# Substitutions in a minibinder against bacterial peptide deformylase

Target, bacterial peptide deformylase: MTDYSKCKLTRFPTPVLEQRAEAIAEINDDIRRLADRMIDLMVETQGVGFAAPQAGVNLRMFVVSLDSSRDSAKVYINPDIEVSGPMVSHEEGCLSLPGIYSQIQRHAKCKVTATDLDGNRFTEDAEGLLARAFQHEYDHLEGTMIKDRMSRPAKIKARRRLKQLLDAYHQTDAAS

Starting minibinder: MSEEAEAARRRARAFIARQKEARRLWRENGDDPDVPPPNIPVVIETDEDDEEIERWAIRQAERR

Predicted structure:
């Protein structure tokens, strides 16, 4: 039994953020506690989405709440995504890349198929902000972040902030 | 509209307002690469985004 109630937000370059997340085989009380903790972390940071790797957990789950409230939060377990429509560009940030914002190209539409906490499979069509959020959160389950999708000029501009995150991680790791 | 849906709409509007103010403050102070900006996640850019956030909150409140 794993205690997820004390998970904390992870930041680049924590290795779990760059790994492909593993499927959830069983939706048990530990998975429900993980979802609950992920929602807390999302709300505390005023995010509209949060993926399990951002809590240090290599499992295929994300949560979305477009107004960053617990009351409107929805859980997506073992999601699949189908994208469609033209590529459109909007600014994105990421809780695991604090201080980095960039124009990111996403498909205008997507369809997510996922399992809820009751074990029921469902499909949700999205466009606009929700489509951007779904693609952003799904990327986390594939070990991809906006630093991997931003343009080369934008990546060069972000080099100092990325280095600050790397240095901070290694200082914490060296002190343990 | 139910009282729960109206409360959800108010919460969504408050969230939108906080996000827009945080972004405004970041733009005023974030040009220095050595000054970390506020941590603002997926950016709310348009009036359509605002409306989508409100509809989401209302829809989830009505499903509970």
């Amino acid at each position: 039994m794993t205690d997820y109630s004390k998970c904390k937000l992870t930041r680049f370059p924590t290795p779990v953020l760059e790994q492909r997340a593993e499927a959830i085989a069983e939706i048990n009380d530990d998975i429900r506690r993980l979802a609950d903790r992920m929602i807390d972390l999302m709300v505390e940071t005023q995010g509209v989405g949060f993926a399990a790797p951002q809590a240090g957990v290599n499992l295929r789950m994300f949560v979305v709440s477009l107004d960053s409230s617990r009351d409107s939060a929805k859980v997506y377990i073992n999601p699949d995504i189908e994208v469609s429509g033209p590529m459109v560009s909007h600014e994105e940030g990421c809780l695991s890349l604090p201080g980095i914002y960039s124009q990111i190209q996403r498909h205008a539409k997507c369809k997510v198929t996922a399992t809820d906490l009751d074990g029921n499979r469902f499909t949700e069509d999205a466009e606009g902000l929700l489509a951007r959020a779904f693609q952003h959160e799904y990327d986390h389950l594939e070990g991809t972040m906006i630093k991997d999708r931003m343009s080369r000029p934008a990546k060069i501009k972000a080099r100092r902030r990325l280095k600050q995150l790397l240095d901070a991680y290694h200082q914490t790791d060296a002190a343990s | 509209m139910s009282e729960e849906a109206e409360a959800a709409r108010r919460r969504a509007r408050a969230f939108i307002a906080r996000q827009k103010e945080a972004r405004r403050l970041w733009r005023e102070n974030g040009d220095d690469p050595d000054v970390p900006p506020p941590n603002i996640p997926v950016v709310i850019e348009t009036d359509e985004d605002d409306e989508e956030i409100e509809r989401w909150a209302i829809r989830q409140a009505e499903r509970r």

Every structure and outcome here was a computed prediction, not a laboratory measurement.

## Arg23Met/Pro38Ser/Ala57Phe/Gln60Asn

Against the starting design, Arg23Met/Pro38Ser/Ala57Phe/Gln60Asn lost heavily on predicted affinity. Binder Met23 gave up a salt bridge to target Glu91, and position 38 lost its backbone hydrogen bond to target Tyr101. Although Phe57 and Asn60 engaged the target's Asp67 and Ser72, respectively, the binder shifted. No single substitution could be blamed.

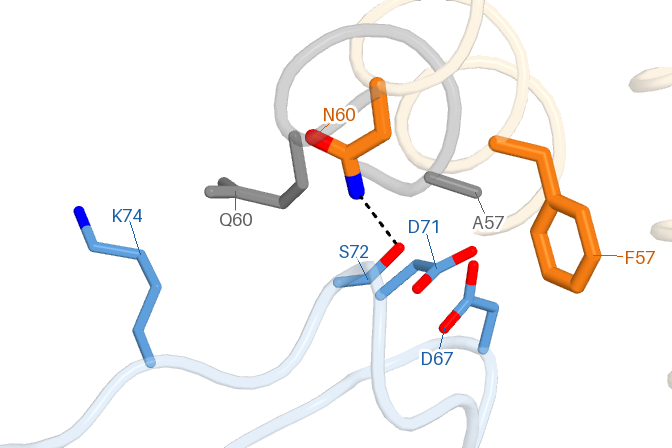
Gln60Asn and Ala57Phe near target Asp67 and Ser72, with old side chains gray, new ones orange and target residues blue. These views use one predicted model apiece and draw its polar contacts as dashes; the description keeps to bonds found in a majority of the models.

## Phe15Tyr/Arg18Gln/Ile40Ala

With Phe15Tyr/Arg18Gln/Ile40Ala, binding was expected to stay about level. Binder Tyr15 still lay against target Val48, Asp67 and Ser68 and added a hydrogen bond to the Gln46 backbone, suggesting that either aromatic ring suited this patch. Ala40 moved its backbone hydrogen bond from target Tyr101 to Val48. The starting sequence remained the working design.

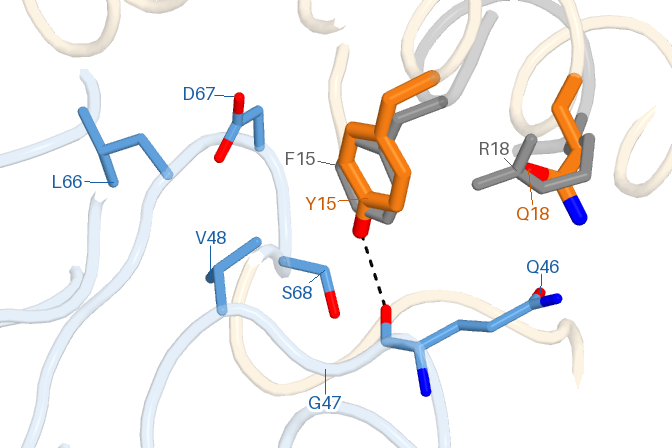
Phe15Tyr and Arg18Gln near target Gln46, Val48, Asp67 and Ser68.

## Arg11Met/Ala12Val/Pro41Ala

The model suggested that Arg11Met/Ala12Val/Pro41Ala left affinity far lower. Neutral Met11 could not keep the binder's salt bridge to target Asp71, and Ala41 only grazed a surface where proline had rested on target Gly47 and Leu95. Either loss may have outweighed Val12's new contact with target Asp67.

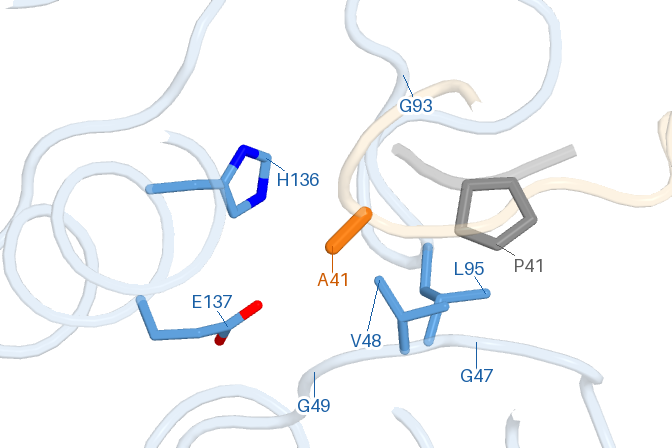
Pro41Ala near target Gly47, Val48 and Leu95.

## Trp26Leu/Val42Ile/Glu52Gln/Gln60Arg

Introducing Trp26Leu/Val42Ile/Glu52Gln/Gln60Arg improved predicted binding, making this the working design. Binder Leu26 kept contact with target Tyr101, while Ile42 touched the target only lightly. Gln52, whose amide can both donate and accept hydrogen bonds, added one to the target's Glu127 backbone. The longer Arg60 bonded to the backbone of target Ser72 and Ala73, despite the positive Lys74 nearby. These backbone bonds plausibly helped, but no substitution was tested alone.

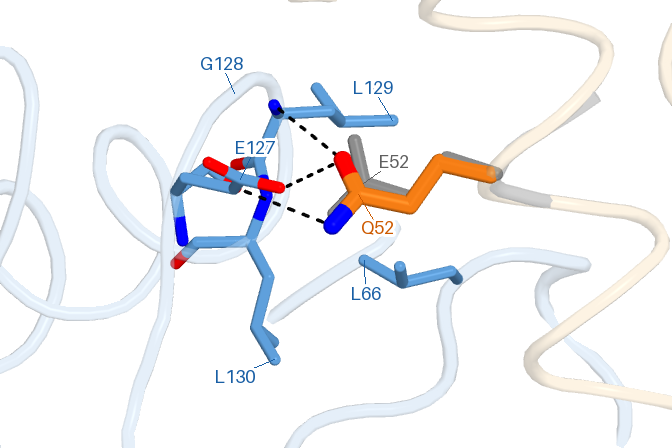
Glu52Gln near target Glu127, Leu129 and Leu130.

## Ala57Leu

Carrying Ala57Leu, the binder was predicted to attach much less firmly. Leucine pressed against target Asp67, which alanine had only brushed, while binder Phe15 and Arg18 lost their contacts with target Gln46. Bulk here probably disturbed the fit, consistent with the earlier candidate containing Phe57.

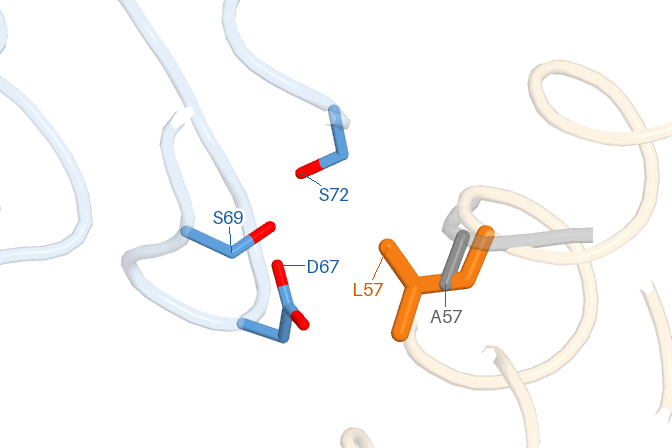
Ala57Leu near target Asp67 and Ser72.

## Ala5Gly/Pro36Lys/Asn39Pro

Ala5Gly/Pro36Lys/Asn39Pro roughly tied the working design on predicted affinity and was not kept. Binder positions 5 and 36 had no lasting target contact before or after. Pro39 settled against target Thr45 without evident net benefit.

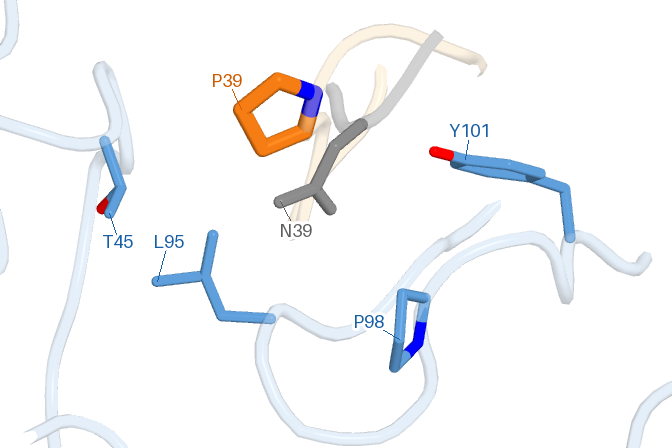
Asn39Pro near target Thr45, Pro98 and Tyr101.

## Asn39Pro/Pro41Thr/Ile53Val

With Asn39Pro/Pro41Thr/Ile53Val, binding was expected to increase, and this candidate became the working design. Binder Thr41 lay against target Val48 and His136 and formed a backbone-to-backbone hydrogen bond with Gly93. Unlike proline, threonine has a backbone NH to donate, which may have helped the loop pair with the target. Pro39 met target Thr45 and Gln46, while the smaller Val53 kept Asp67 but released Leu66 and Leu129. The credit could not be divided.

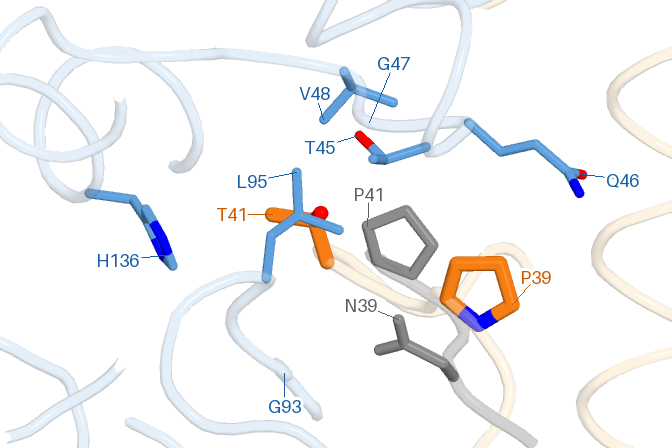
Pro41Thr and Asn39Pro near target Thr45, Gln46, Val48, Gly93 and His136.

## Ile42Ser

The model suggested that Ile42Ser lowered affinity. In the working design, binder Ile42 nestled against target Val48, Arg132 and Ala133. Small, polar serine hardly reached the target, so the loss of nonpolar packing was the likely cause.

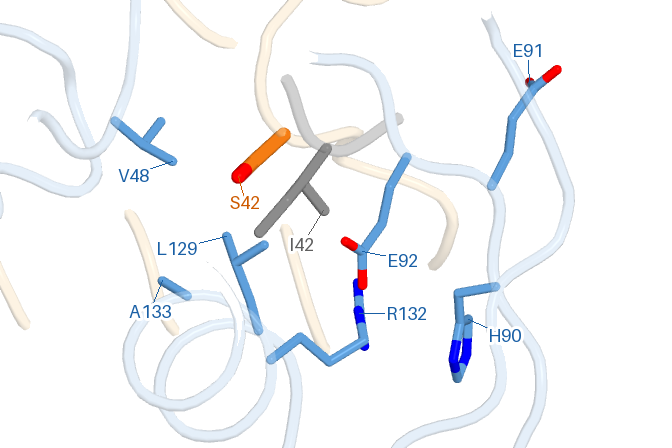
Ile42Ser near target Val48, Arg132 and Ala133.

## Trp56Lys

Introducing Trp56Lys brought a steep decline in predicted binding, and the model could not place the binder reliably. Trp56, on the binder's second helix, had covered target Val64, Ser65, Leu66, Ser72, Lys74 and Leu130 and hydrogen-bonded to the Ser72 backbone. A slender, charged lysine presumably could not replace that broad ring, especially beside target Lys74.

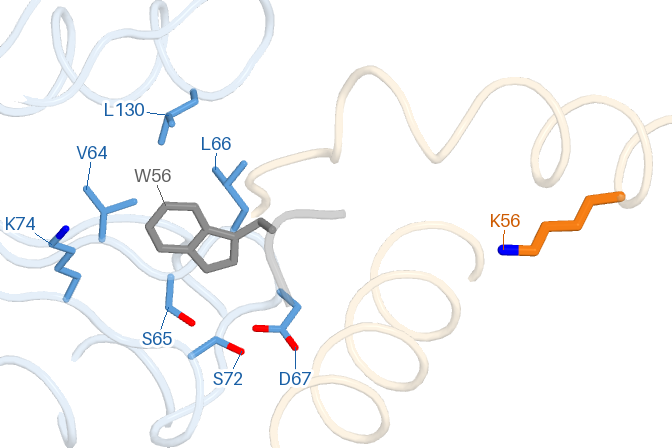
Trp56Lys laid onto the working design's pose near target Val64, Leu66, Lys74 and Leu130.

## Phe15Leu

Carrying Phe15Leu, the binder was expected to hold on far less firmly. Leucine kept target Asp67 and Ser68 but missed Gln46 and Val48, and binder Arg11 lost its salt bridge to target Asp71. Hydrophobicity alone seemed insufficient here without the reach of an aromatic ring.

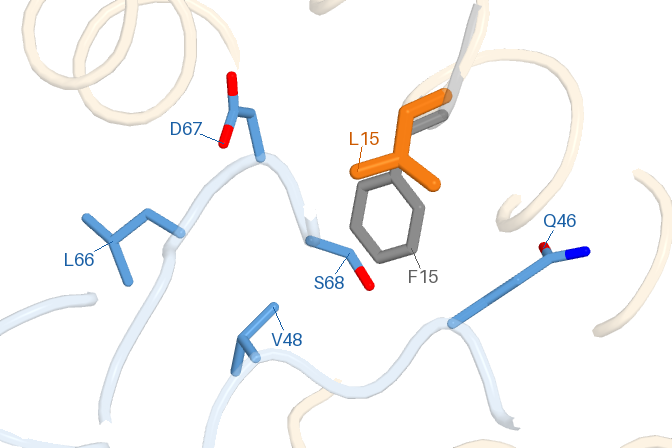
Phe15Leu near target Gln46, Val48, Asp67 and Ser68.

## Arg23Gln

Arg23Gln about matched the working design on predicted affinity and was not adopted. The binder's salt bridge to target Glu91 vanished, and glutamine found no lasting partner. That ion pair apparently contributed little, as often happens when water competes for both charges.

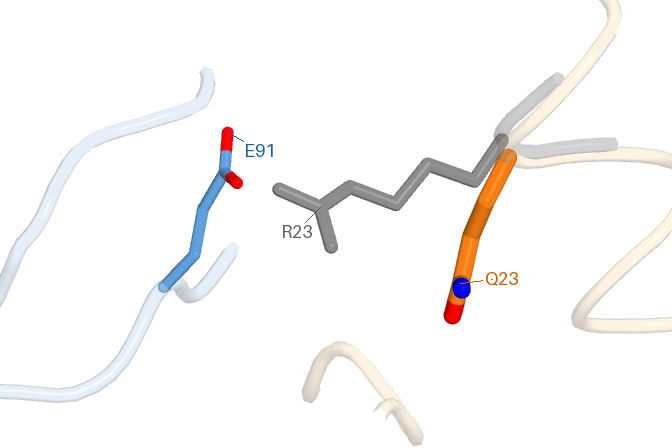
Arg23Gln near target Glu91.

## Arg23Glu/Asp49Leu/Trp56Tyr/Arg60Gln

With Arg23Glu/Asp49Leu/Trp56Tyr/Arg60Gln, binding was expected to fall sharply. Binder Tyr56 hydrogen-bonded to the backbone of target Val64 and Ser72 but no longer packed against Val64 or Lys74, and Gln60 let go of target Ala73 and Lys74. Glu23 lost the bridge to target Glu91, while Leu49 added contact with His90. Thinner coverage around target Lys74 was one possible cause among several.

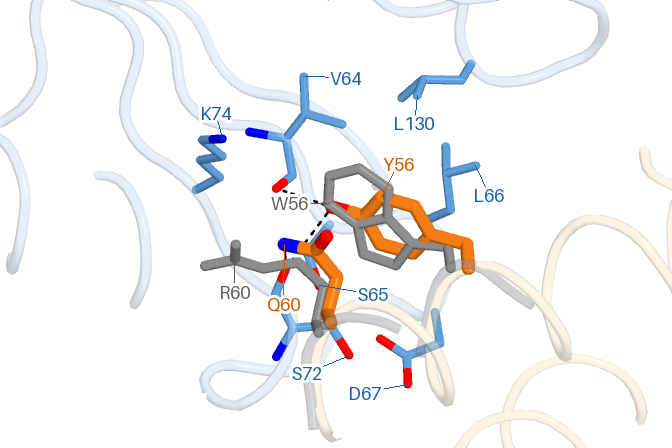
Trp56Tyr and Arg60Gln near target Val64, Ser72 and Lys74.

## Ala8Leu/Phe15Arg/Arg23Gln

The model suggested that Ala8Leu/Phe15Arg/Arg23Gln left affinity much lower. Binder Arg15 hydrogen-bonded to the backbone of target Asp67 and Ser68 but, like leucine before it, missed Gln46 and Val48. Since Arg23Gln alone had been neutral and Leu8 made no lasting contact, the missing ring was the leading suspect.

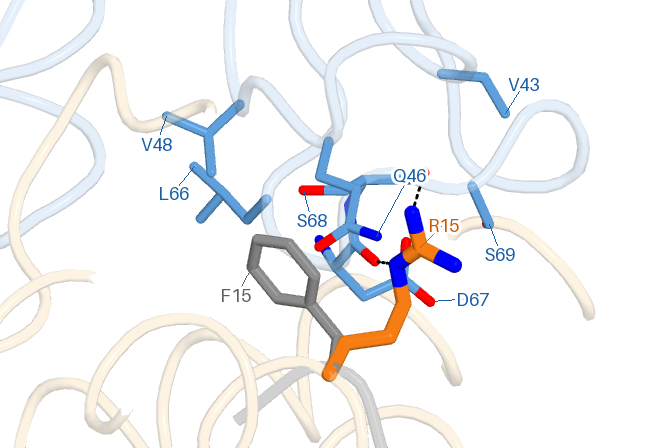
Phe15Arg near target Gln46, Val48, Asp67 and Ser68.

## Val53Pro

Introducing Val53Pro caused a large drop in predicted binding, with no dependable binding mode. Valine had touched target Asp67 from the binder's second helix. Proline cannot donate a helical hydrogen bond and probably distorted the segment carrying Trp56.

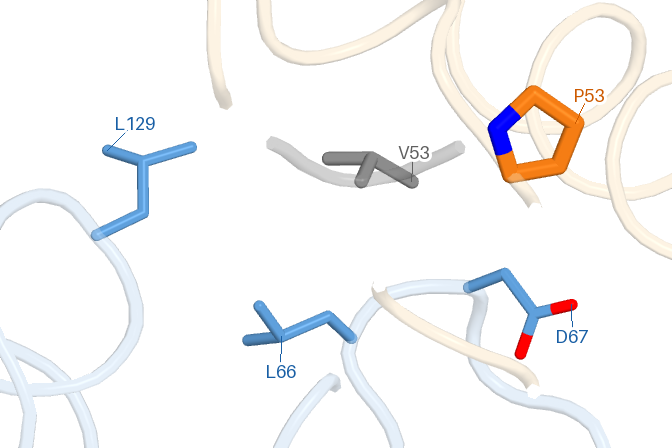
Val53Pro laid onto the working design's pose near target Leu66, Asp67 and Leu129.

## Arg18Asn/Arg23Asp/Gln52Pro

Carrying Arg18Asn/Arg23Asp/Gln52Pro, the binder was predicted to attach far more weakly, and its placement was uncertain. Binder Gln52 had hydrogen-bonded to the target's Leu129 backbone. Another proline in the second helix was a plausible culprit, though Asp23 might also have repelled target Glu91.

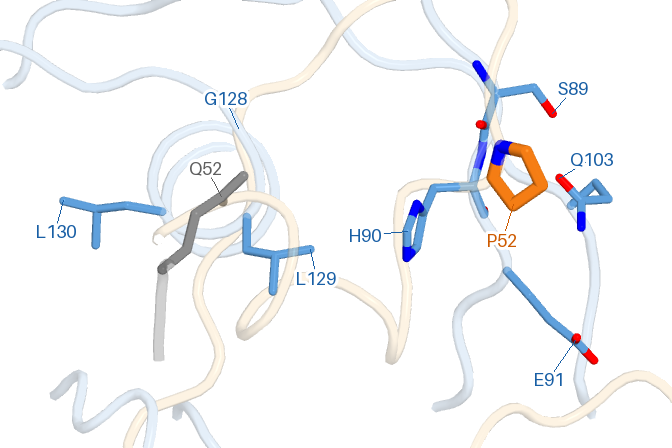
Gln52Pro laid onto the working design's pose near target Gly128, Leu129 and Leu130.

## Arg23Leu

Against the working design, Arg23Leu won on predicted affinity and was kept. Leucine made no lasting target contact, but binder Arg27 took over the salt bridge to target Glu91, and binder Gln19 hydrogen-bonded to target Gln46. Because glutamine at 23 had brought no gain, removing the charge seemed an insufficient explanation. Leucine may have steadied the first helix, though the contacts did not establish this.

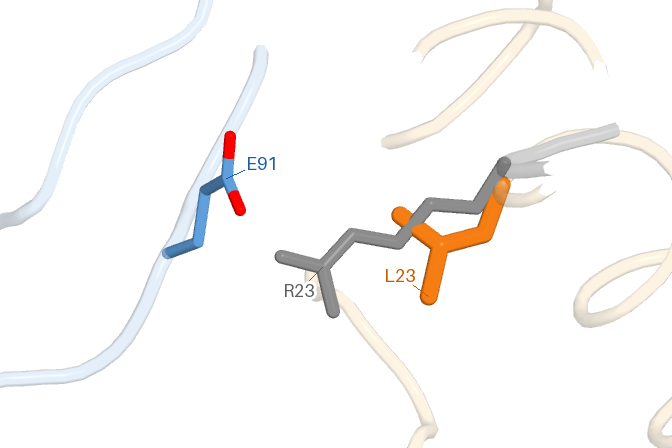
Arg23Leu near target Glu91.

## The final design

The best design overall combined Arg23Leu/Trp26Leu/Asn39Pro/Pro41Thr/Val42Ile/Glu52Gln/Ile53Val/Gln60Arg. It had a confidently modelled interface and was predicted to bind far better than the start.

Final sequence: MSEEAEAARRRARAFIARQKEALRLLRENGDDPDVPPPPITIVIETDEDDEQVERWAIRRAERR

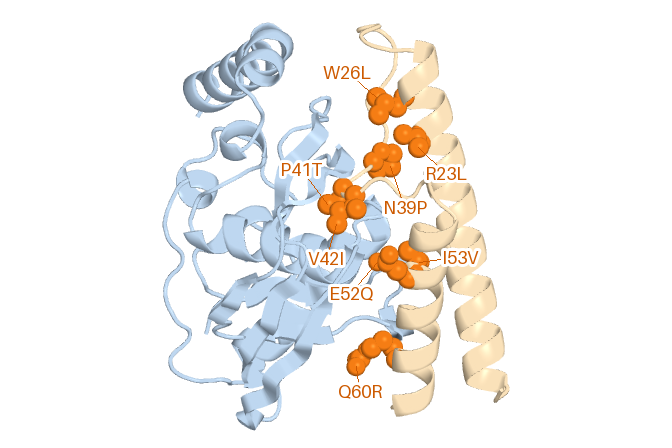
The final complex, with the target pale blue, the binder pale orange and the changed side chains as orange spheres.

## What this target wants from a binder

The predictions favored two aromatic anchors on the binder: tryptophan at 56, over target Val64, Leu66 and Leu130, and phenylalanine or perhaps tyrosine at 15, spanning target Gln46, Val48, Asp67 and Ser68. Between them, they favored a nonpolar side chain such as isoleucine at 42, against target Val48 and Ala133. Leucine was preferred at 23, apparently for indirect reasons.

Evidence from combined substitutions, and thus less certain, supported binder Thr41 pairing with the target's Gly93 backbone, Gln52 and Arg60 bonding to target backbone, and Arg11 facing target Asp71.

The predictions disfavored bulk at binder position 57, proline in the second helix, a small polar residue at 42, and nonaromatic replacements for either anchor.